# Designing a minibinder for ribosomal protein uS8

Target, bacterial small ribosomal subunit protein uS8: MAMTDPLGDMLTRIRNGQQAKKDSVLTPASTLRVRVLDVLQREGYIRGYSEEALGAKGQHKGIRIELKYFEGQPAIRHVARVSKPGRRVYSGSKELPIVRNGLGITIVSTPRGVLSDAEAREQNVGGEVLAEVF

Starting binder, 75 residues: QRRLREELDELIAAMPQLLRRYRHARRLLEEKYRKNGRSRAGRREYRRELREIEEFMRRQHHRLAKEYRALARQQ

Modelled complex:
Amino acid sequence: MAMTDPLGDMLTRIRNGQQAKKDSVLTPASTLRVRVLDVLQREGYIRGYSEEALGAKGQHKGIRIELKYFEGQPAIRHVARVSKPGRRVYSGSKELPIVRNGLGITIVSTPRGVLSDAEAREQNVGGEVLAEVF
Amino acid sequence: QRRLREELDELIAAMPQLLRRYRHARRLLEEKYRKNGRSRAGRREYRRELREIEEFMRRQHHRLAKEYRALARQQ
């Protein structure tokens, strides 16, 4: 089973890591993964992330994601992939999905960068709806 | 202890993030009401959703304040 959805894999590792109450999880590095993590961090869903070498000789780049909890409860209660490699989902800024009455976010890949739905609406840009988070 | 200070600083930073979510949720709710909520049923639903947003925020604020006080006592 090749990694057909690298972003989905990262989100699954985050979800599973929080369910297991881990301090951090590790994922292969990529530009898209980093840009999604930037959104998660500035929205308060993770503590942060850092680059970490992978492989026996450090020949691959990885990301260590620091997971976040409040009173022992995960900061991320829900995370799901929306647009997938076999089924892409796009939205204009005015039609972006609303997650939990706006208390959650969608993460959107736009010409202006990877943004939250609030940021995308503010900049009046749409794009590929990558994930929803609450 | 240095780790405790970092945890307290993270809790203080969590409040602006919570307020941004509240403002965003309120804007979306007002937009929904403006477009769809001219009826009595729509106004009733608006008030119900508003209460849900405010209760969520109150609960989160309480959790943050409680955890802040608990960590501050450790110093």

Two binder helices lie across a site that includes the target's hydrophobic Y45, F70, I98 and L103 and charged E43, K68 and E71. Nothing here is measured: all structures and binding effects are a model's predictions.

Target residues are always marked as such; all others are the binder's.

## Round 1: Q to V at position 17, A to D at 25, E to K at 49, E to A at 67

Problem: Q17 and E49 graze the target, A25 rests on target G102 and L103, and E67 hydrogen-bonds to target E71's backbone. How does binding respond?

Solution: Computed binding goes down, with no reliable pose. Placing charged D25 against a hydrophobic patch may be costly.

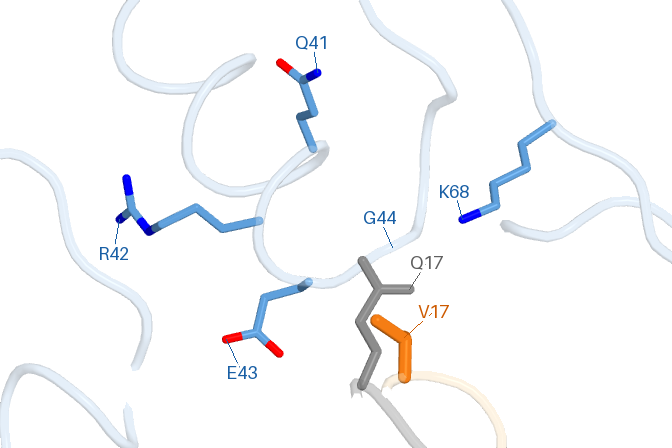
Q to V at 17 near target R42, E43 and K68, with old side chains gray, new ones orange and target residues blue. The close-ups each come from a single predicted structure, whose polar contacts are dashed; only those that persist from model to model count as bonds in the text.

## Round 2: E to N at position 49, F to Y at 56

Problem: E49 brushes target N101, and F56 packs against target L103 and F134. What do these conservative changes do?

Solution: Predicted affinity rises, making this the current lead. N49 still brushes target N101 and Y56 keeps target L103, so the contacts leave the gain unexplained.

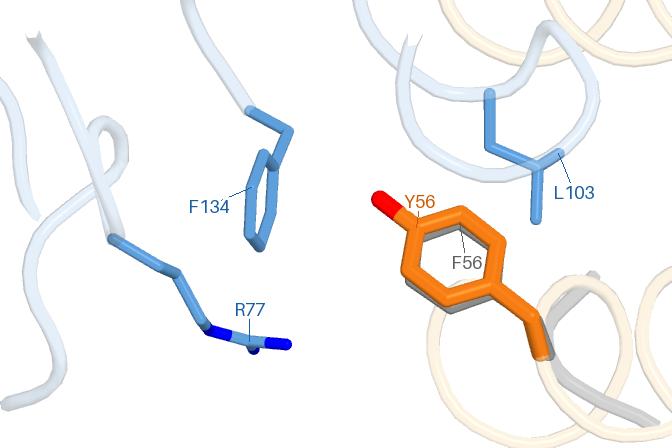
F to Y at 56, with target R77, L103 and F134.

## Round 3: E to Y at position 10, R to W at 27, Y to F at 56, R to W at 63

Problem: E10 forms a salt bridge with target R47, R27 has no steady partner, Y56 touches target L103, and R63 meets target F70 and E71. Do aromatics suit these spots?

Solution: Computed binding holds level, and the lead stays. Y10 trades the bridge for a hydrogen bond to target K68, W63 keeps target F70, and A25 and E67 each lose a contact. Gains and losses may cancel.

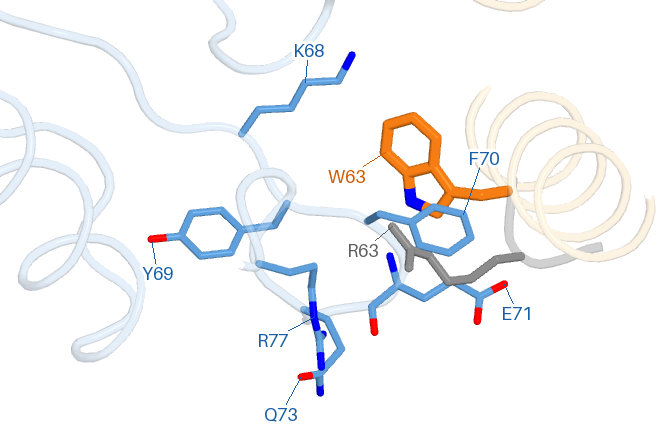
R to W at 63, with target F70, E71 and R77.

## Round 4: R to L at position 21, I to M at 53, Y to I at 56, R to K at 63

Problem: R21 hydrogen-bonds to target Y45 and E43's backbone, I53 and Y56 cover target L103, and R63 touches target F70. What follows?

Solution: Predicted affinity falls sharply, and placement becomes uncertain. Leucine cannot make R21's side-chain hydrogen bonds, a plausible contributor.

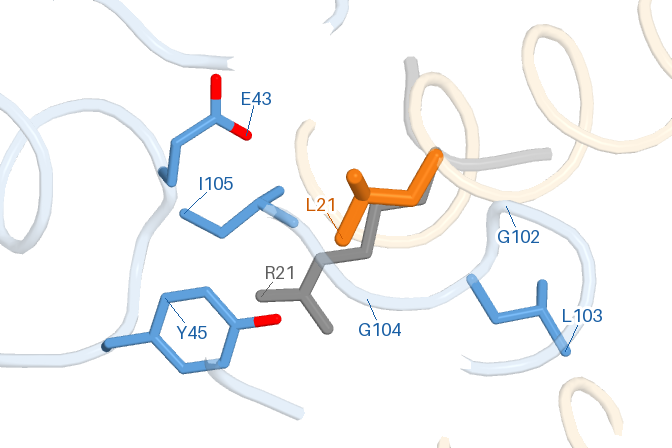
R to L at 21, overlaid on the earlier pose, with target E43, Y45 and L103.

## Round 5: E to D at position 10, A to I at 25, K to L at 66

Problem: E10 pairs with target R47, A25 sits against target G102 and L103, and K66 skims target E71. Help or harm?

Solution: The set is expected to hurt badly and yields no dependable pose. Branched isoleucine may not fit where alanine does.

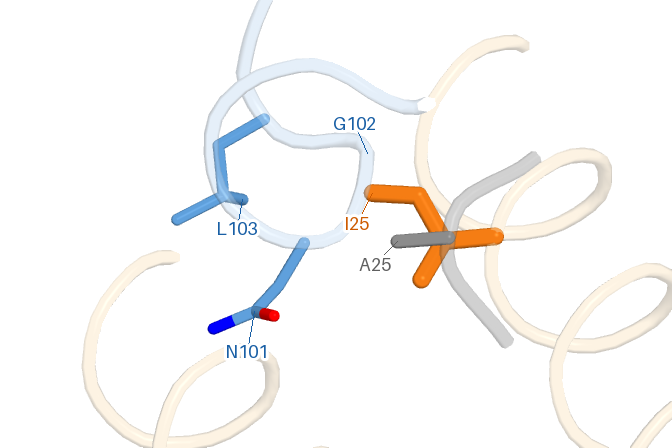
A to I at 25, with target N101, G102 and L103.

## Round 6: R to P at position 21, N to Q at 49, I to V at 53, R to W at 63

Problem: R21 bonds to target E43 and Y45, while N49, I53 and R63 touch target N101, L103 and F70 respectively. How does this variant compare?

Solution: It comes out far behind in the prediction, its pose unresolved. W63 is tolerated in round 3, so suspicion falls more on proline, which removes R21's bonds and tends to break helices.

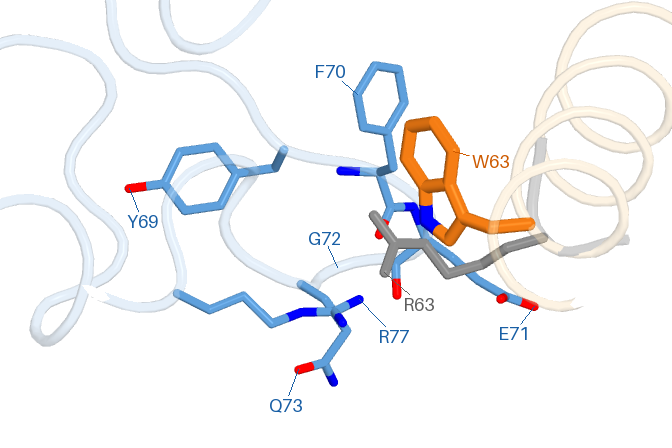
R to W at 63, overlaid on the earlier pose, with target F70, E71 and R77.

## Round 7: L to M at position 11, L to A at 28, L to M at 64

Problem: L11 and L64 pack against target F70, and L28 against target I98 and R121. Are these leucines replaceable?

Solution: Together the changes are predicted to diminish binding, with no trustworthy pose. Alanine is probably too short to fill L28's place.

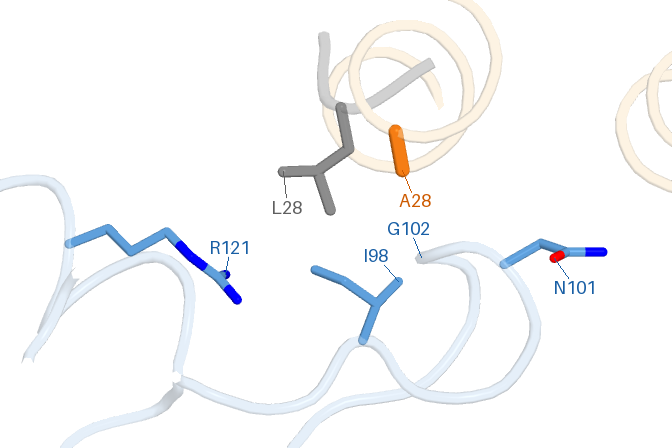
L to A at 28, with target I98 and R121.

## Round 8: R to M at position 3, A to L at 14, R to K at 21, L to I at 28

Problem: R3 lies near like-charged target R47, A14 touches target F70, R21 bonds to target E43 and Y45, and L28 meets target I98. What happens?

Solution: Computed binding goes down steeply, and docking is uncertain. Lysine keeps R21's charge but may lack its hydrogen-bonding reach.

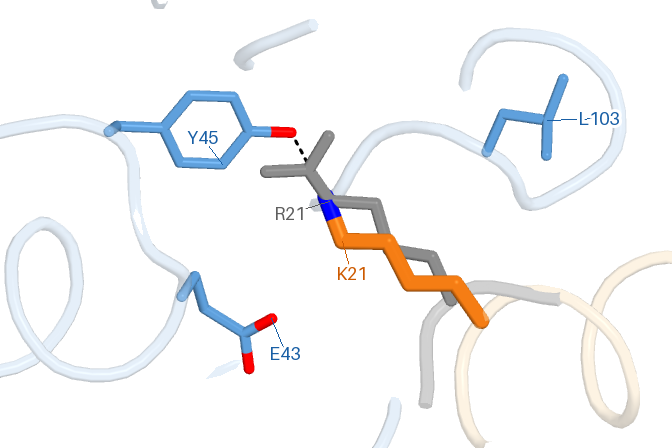
R to K at 21, with target E43, Y45 and L103.

## Round 9: E to Q at position 52, Q to L at 60, R to F at 63

Problem: E52 engages target R100 and N101, Q60 has no steady contact, and R63 touches target F70 and E71 near positive target R77. Does shedding charge matter?

Solution: Predicted affinity is essentially unchanged, so the lead stands. The pose shifts, Q52 keeps only target N101, and H24 loses target A118 and R121. New contacts elsewhere and less repulsion at 63 may compensate.

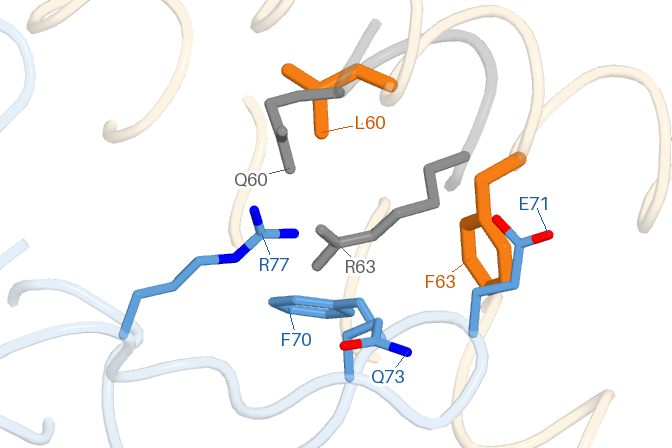
R to F at 63 and Q to L at 60, with target F70, E71 and R77.

## Round 10: A to M at position 14, K to M at 66

Problem: A14 rests on target F70, and K66 just reaches target E71. What do methionines bring?

Solution: The prediction is about even, and neither is kept. M14 adds packing on target K68, while M66 has no steady contact. Position 14 apparently has room to spare.

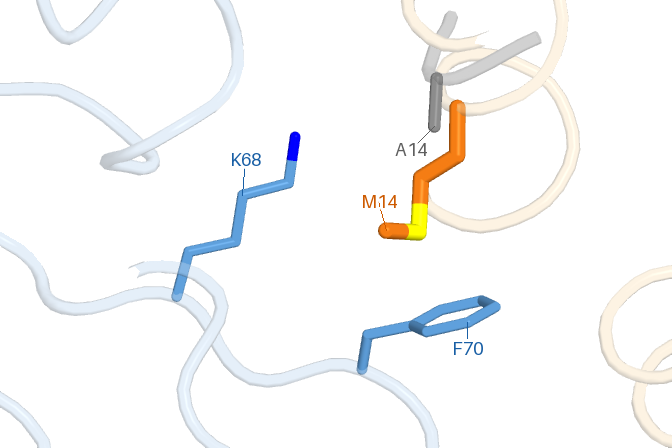
A to M at 14, with target K68 and F70.

## Round 11: H to M at position 24, I to F at 53

Problem: H24 hydrogen-bonds to target D117 and R121, and I53 touches target L103. How do larger hydrophobic residues fare?

Solution: They come out behind in the prediction, without a credible pose. Methionine likely forfeits those bonds, and phenylalanine may crowd its neighbours.

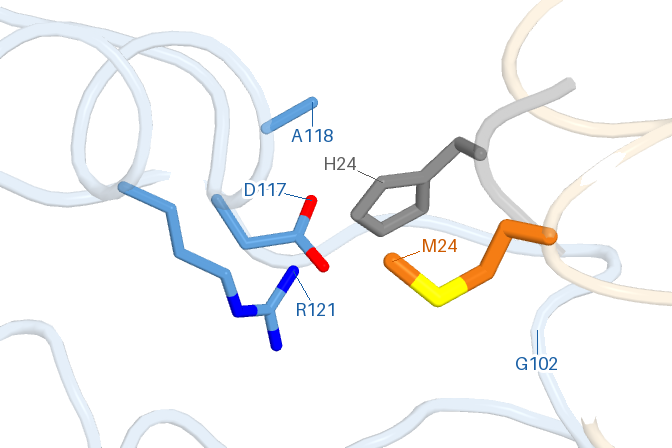
H to M at 24, with target D117, A118 and R121.

## Round 12: E to M at position 10, Q to E at 17, H to D at 24, R to M at 27

Problem: E10 pairs with target R47, Q17 grazes target E43, H24 bonds to target D117, and R27 has no steady partner. Which way does binding move?

Solution: Predicted affinity falls a long way, and no clear pose emerges. E17 and D24 could each be repelled by their acidic target neighbours.

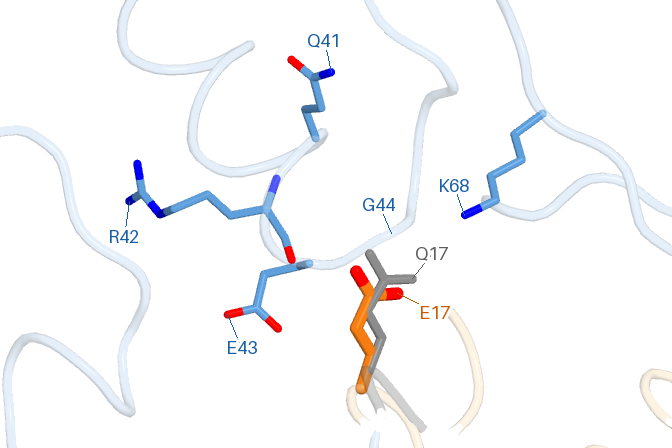
Q to E at 17, with target R42, E43 and K68.

## Round 13: Q to E at position 17, E to Q at 52, Q to D at 60, L to M at 64

Problem: Q17 skims target Q41 through G44, E52 pairs with target R100, Q60 lacks a steady contact, and L64 meets target F70. What is the effect?

Solution: The changes are predicted to diminish binding greatly, leaving the pose in doubt. Q52 is tolerated in round 9, whereas E17 and M64 each appear in another setback, making them likelier suspects.

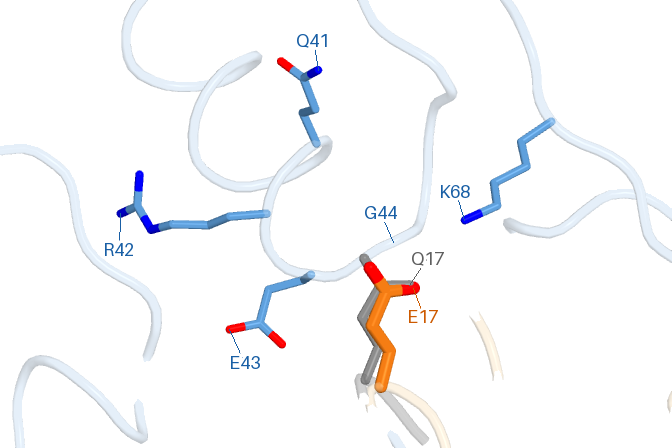
Q to E at 17, with target Q41, E43 and G44.

## Round 14: A to D at position 14, Q to R at 17, K to A at 35

Problem: A14 touches target F70, Q17 only brushes target Q41 through G44 and K68, and K35 has no steady partner. What does rearranging charge do?

Solution: Computed binding goes up strongly, and this becomes the current lead. D14 forms a salt bridge with target K68, as does E10, which leaves target R47. R17 packs on target G44 and hydrogen-bonds to target R42's backbone, which R20 releases. The two acids probably offset R17's closeness to that positive lysine, though no change is tested alone.

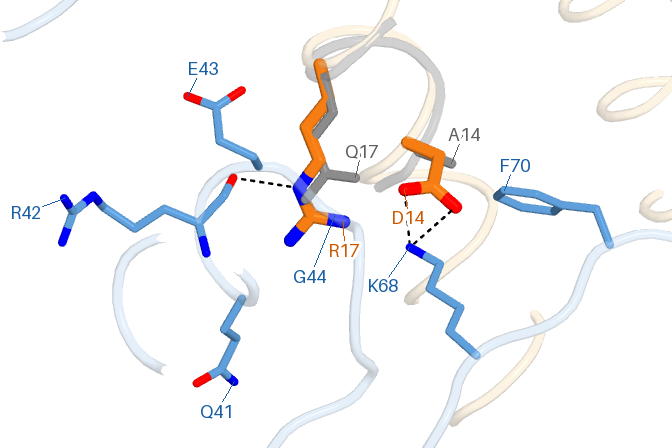
Q to R at 17 and A to D at 14, with target R42, G44, K68 and F70.

## Round 15: R to K at position 17, R to M at 21

Problem: R17 bonds to target R42's backbone. R21 bonds to target E43 and L103 backbones and pairs with target E43's charge. Can other long side chains substitute?

Solution: Predicted affinity falls heavily. K17 retains only its unfavorable closeness to target K68, and M21 only packing on target L103. Arginine's branched, hydrogen-bonding tip seems important at one or both positions.

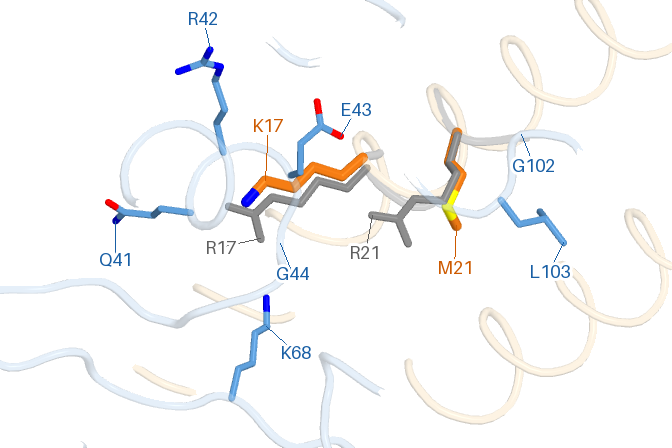
R to K at 17 and R to M at 21, with target R42, E43, K68 and L103.

## Round 16: L to Y at position 28, E to F at 52, Y to S at 56, K to E at 66

Problem: L28 and Y56 pack on target I98 and L103 respectively, while E52 pairs with target R100 and K66 with target E71. How does this set do?

Solution: It is expected to hurt severely, and the model cannot place it reliably. Both salt bridges become impossible, and serine probably leaves target L103 less covered.

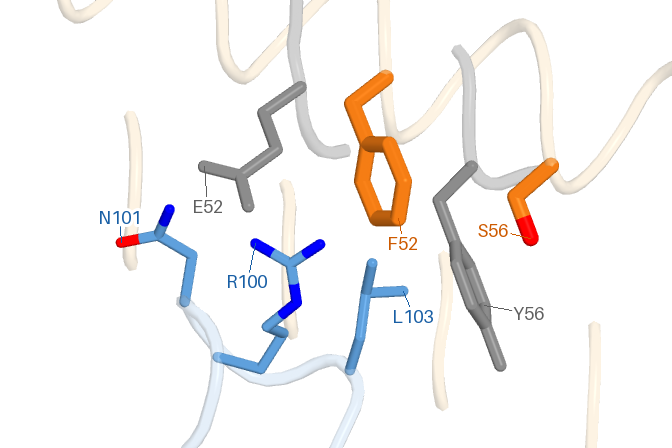
E to F at 52 and Y to S at 56, with target R100, N101 and L103.

## Round 17: R to Q at position 5, M to V at 57, R to T at 63, K to R at 66

Problem: R5 and M57 have no steady contacts, R63 touches target E71 near target R77, and K66 pairs with target E71. What results?

Solution: The set is predicted to boost binding and becomes the current lead. T63 and R66 preserve the contacts with target E71, and E67 gains packing on target F70 and E71. Reduced repulsion from target R77 may contribute, although that alone does not explain the level results in rounds 3 and 9.

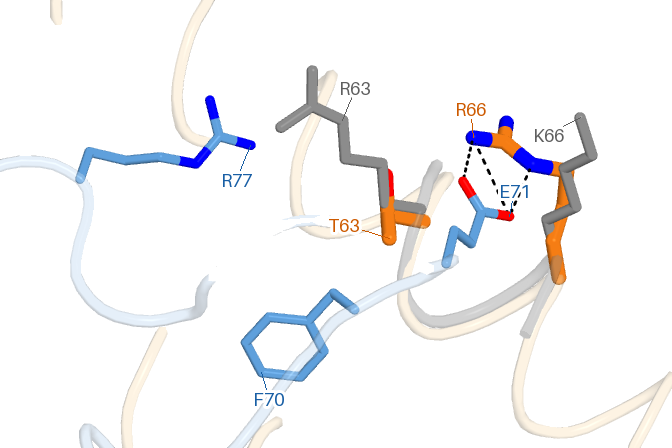
R to T at 63 and K to R at 66, with target F70, E71 and R77.

## What the target wants

The best design carries the changes from rounds 2, 14 and 17: QRRLQEELDELIADMPRLLRRYRHARRLLEEKYRANGRSRAGRREYRRNLREIEEYVRRQHHTLAREYRALARQQ

It comes out far ahead of the start in the prediction, with a confidently modelled interface.

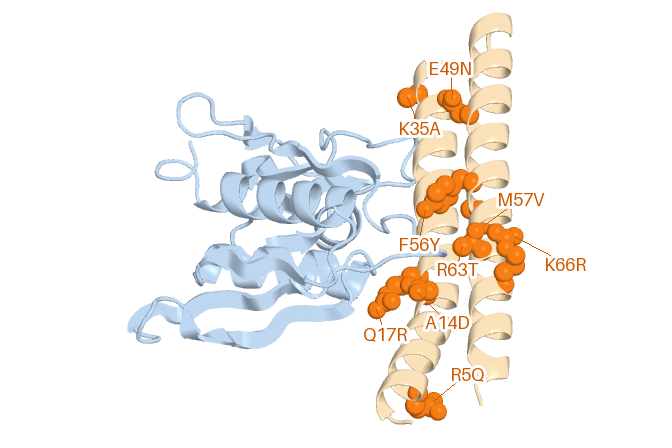
The final complex, target pale blue and binder pale orange, with changed side chains as orange spheres.

Because changes come in groups, individual preferences are inferences. The predictions favor arginines at 17 and 21, bonding to backbone around target R42 and E43, and acids at 10 and 14 facing target K68. They also favor histidine at 24 beside target D117 and a positive residue at 66 for target E71, with a small neutral one at 63.

For packing, they favor leucines at 11 and 64 on target F70 and at 28 on target I98. Around target L103, they favor small A25, I53 and an aromatic at 56.

They argue against replacing R21, even with lysine, placing acids at 17 or 24, enlarging A25, or stripping bulk from 28 or 56.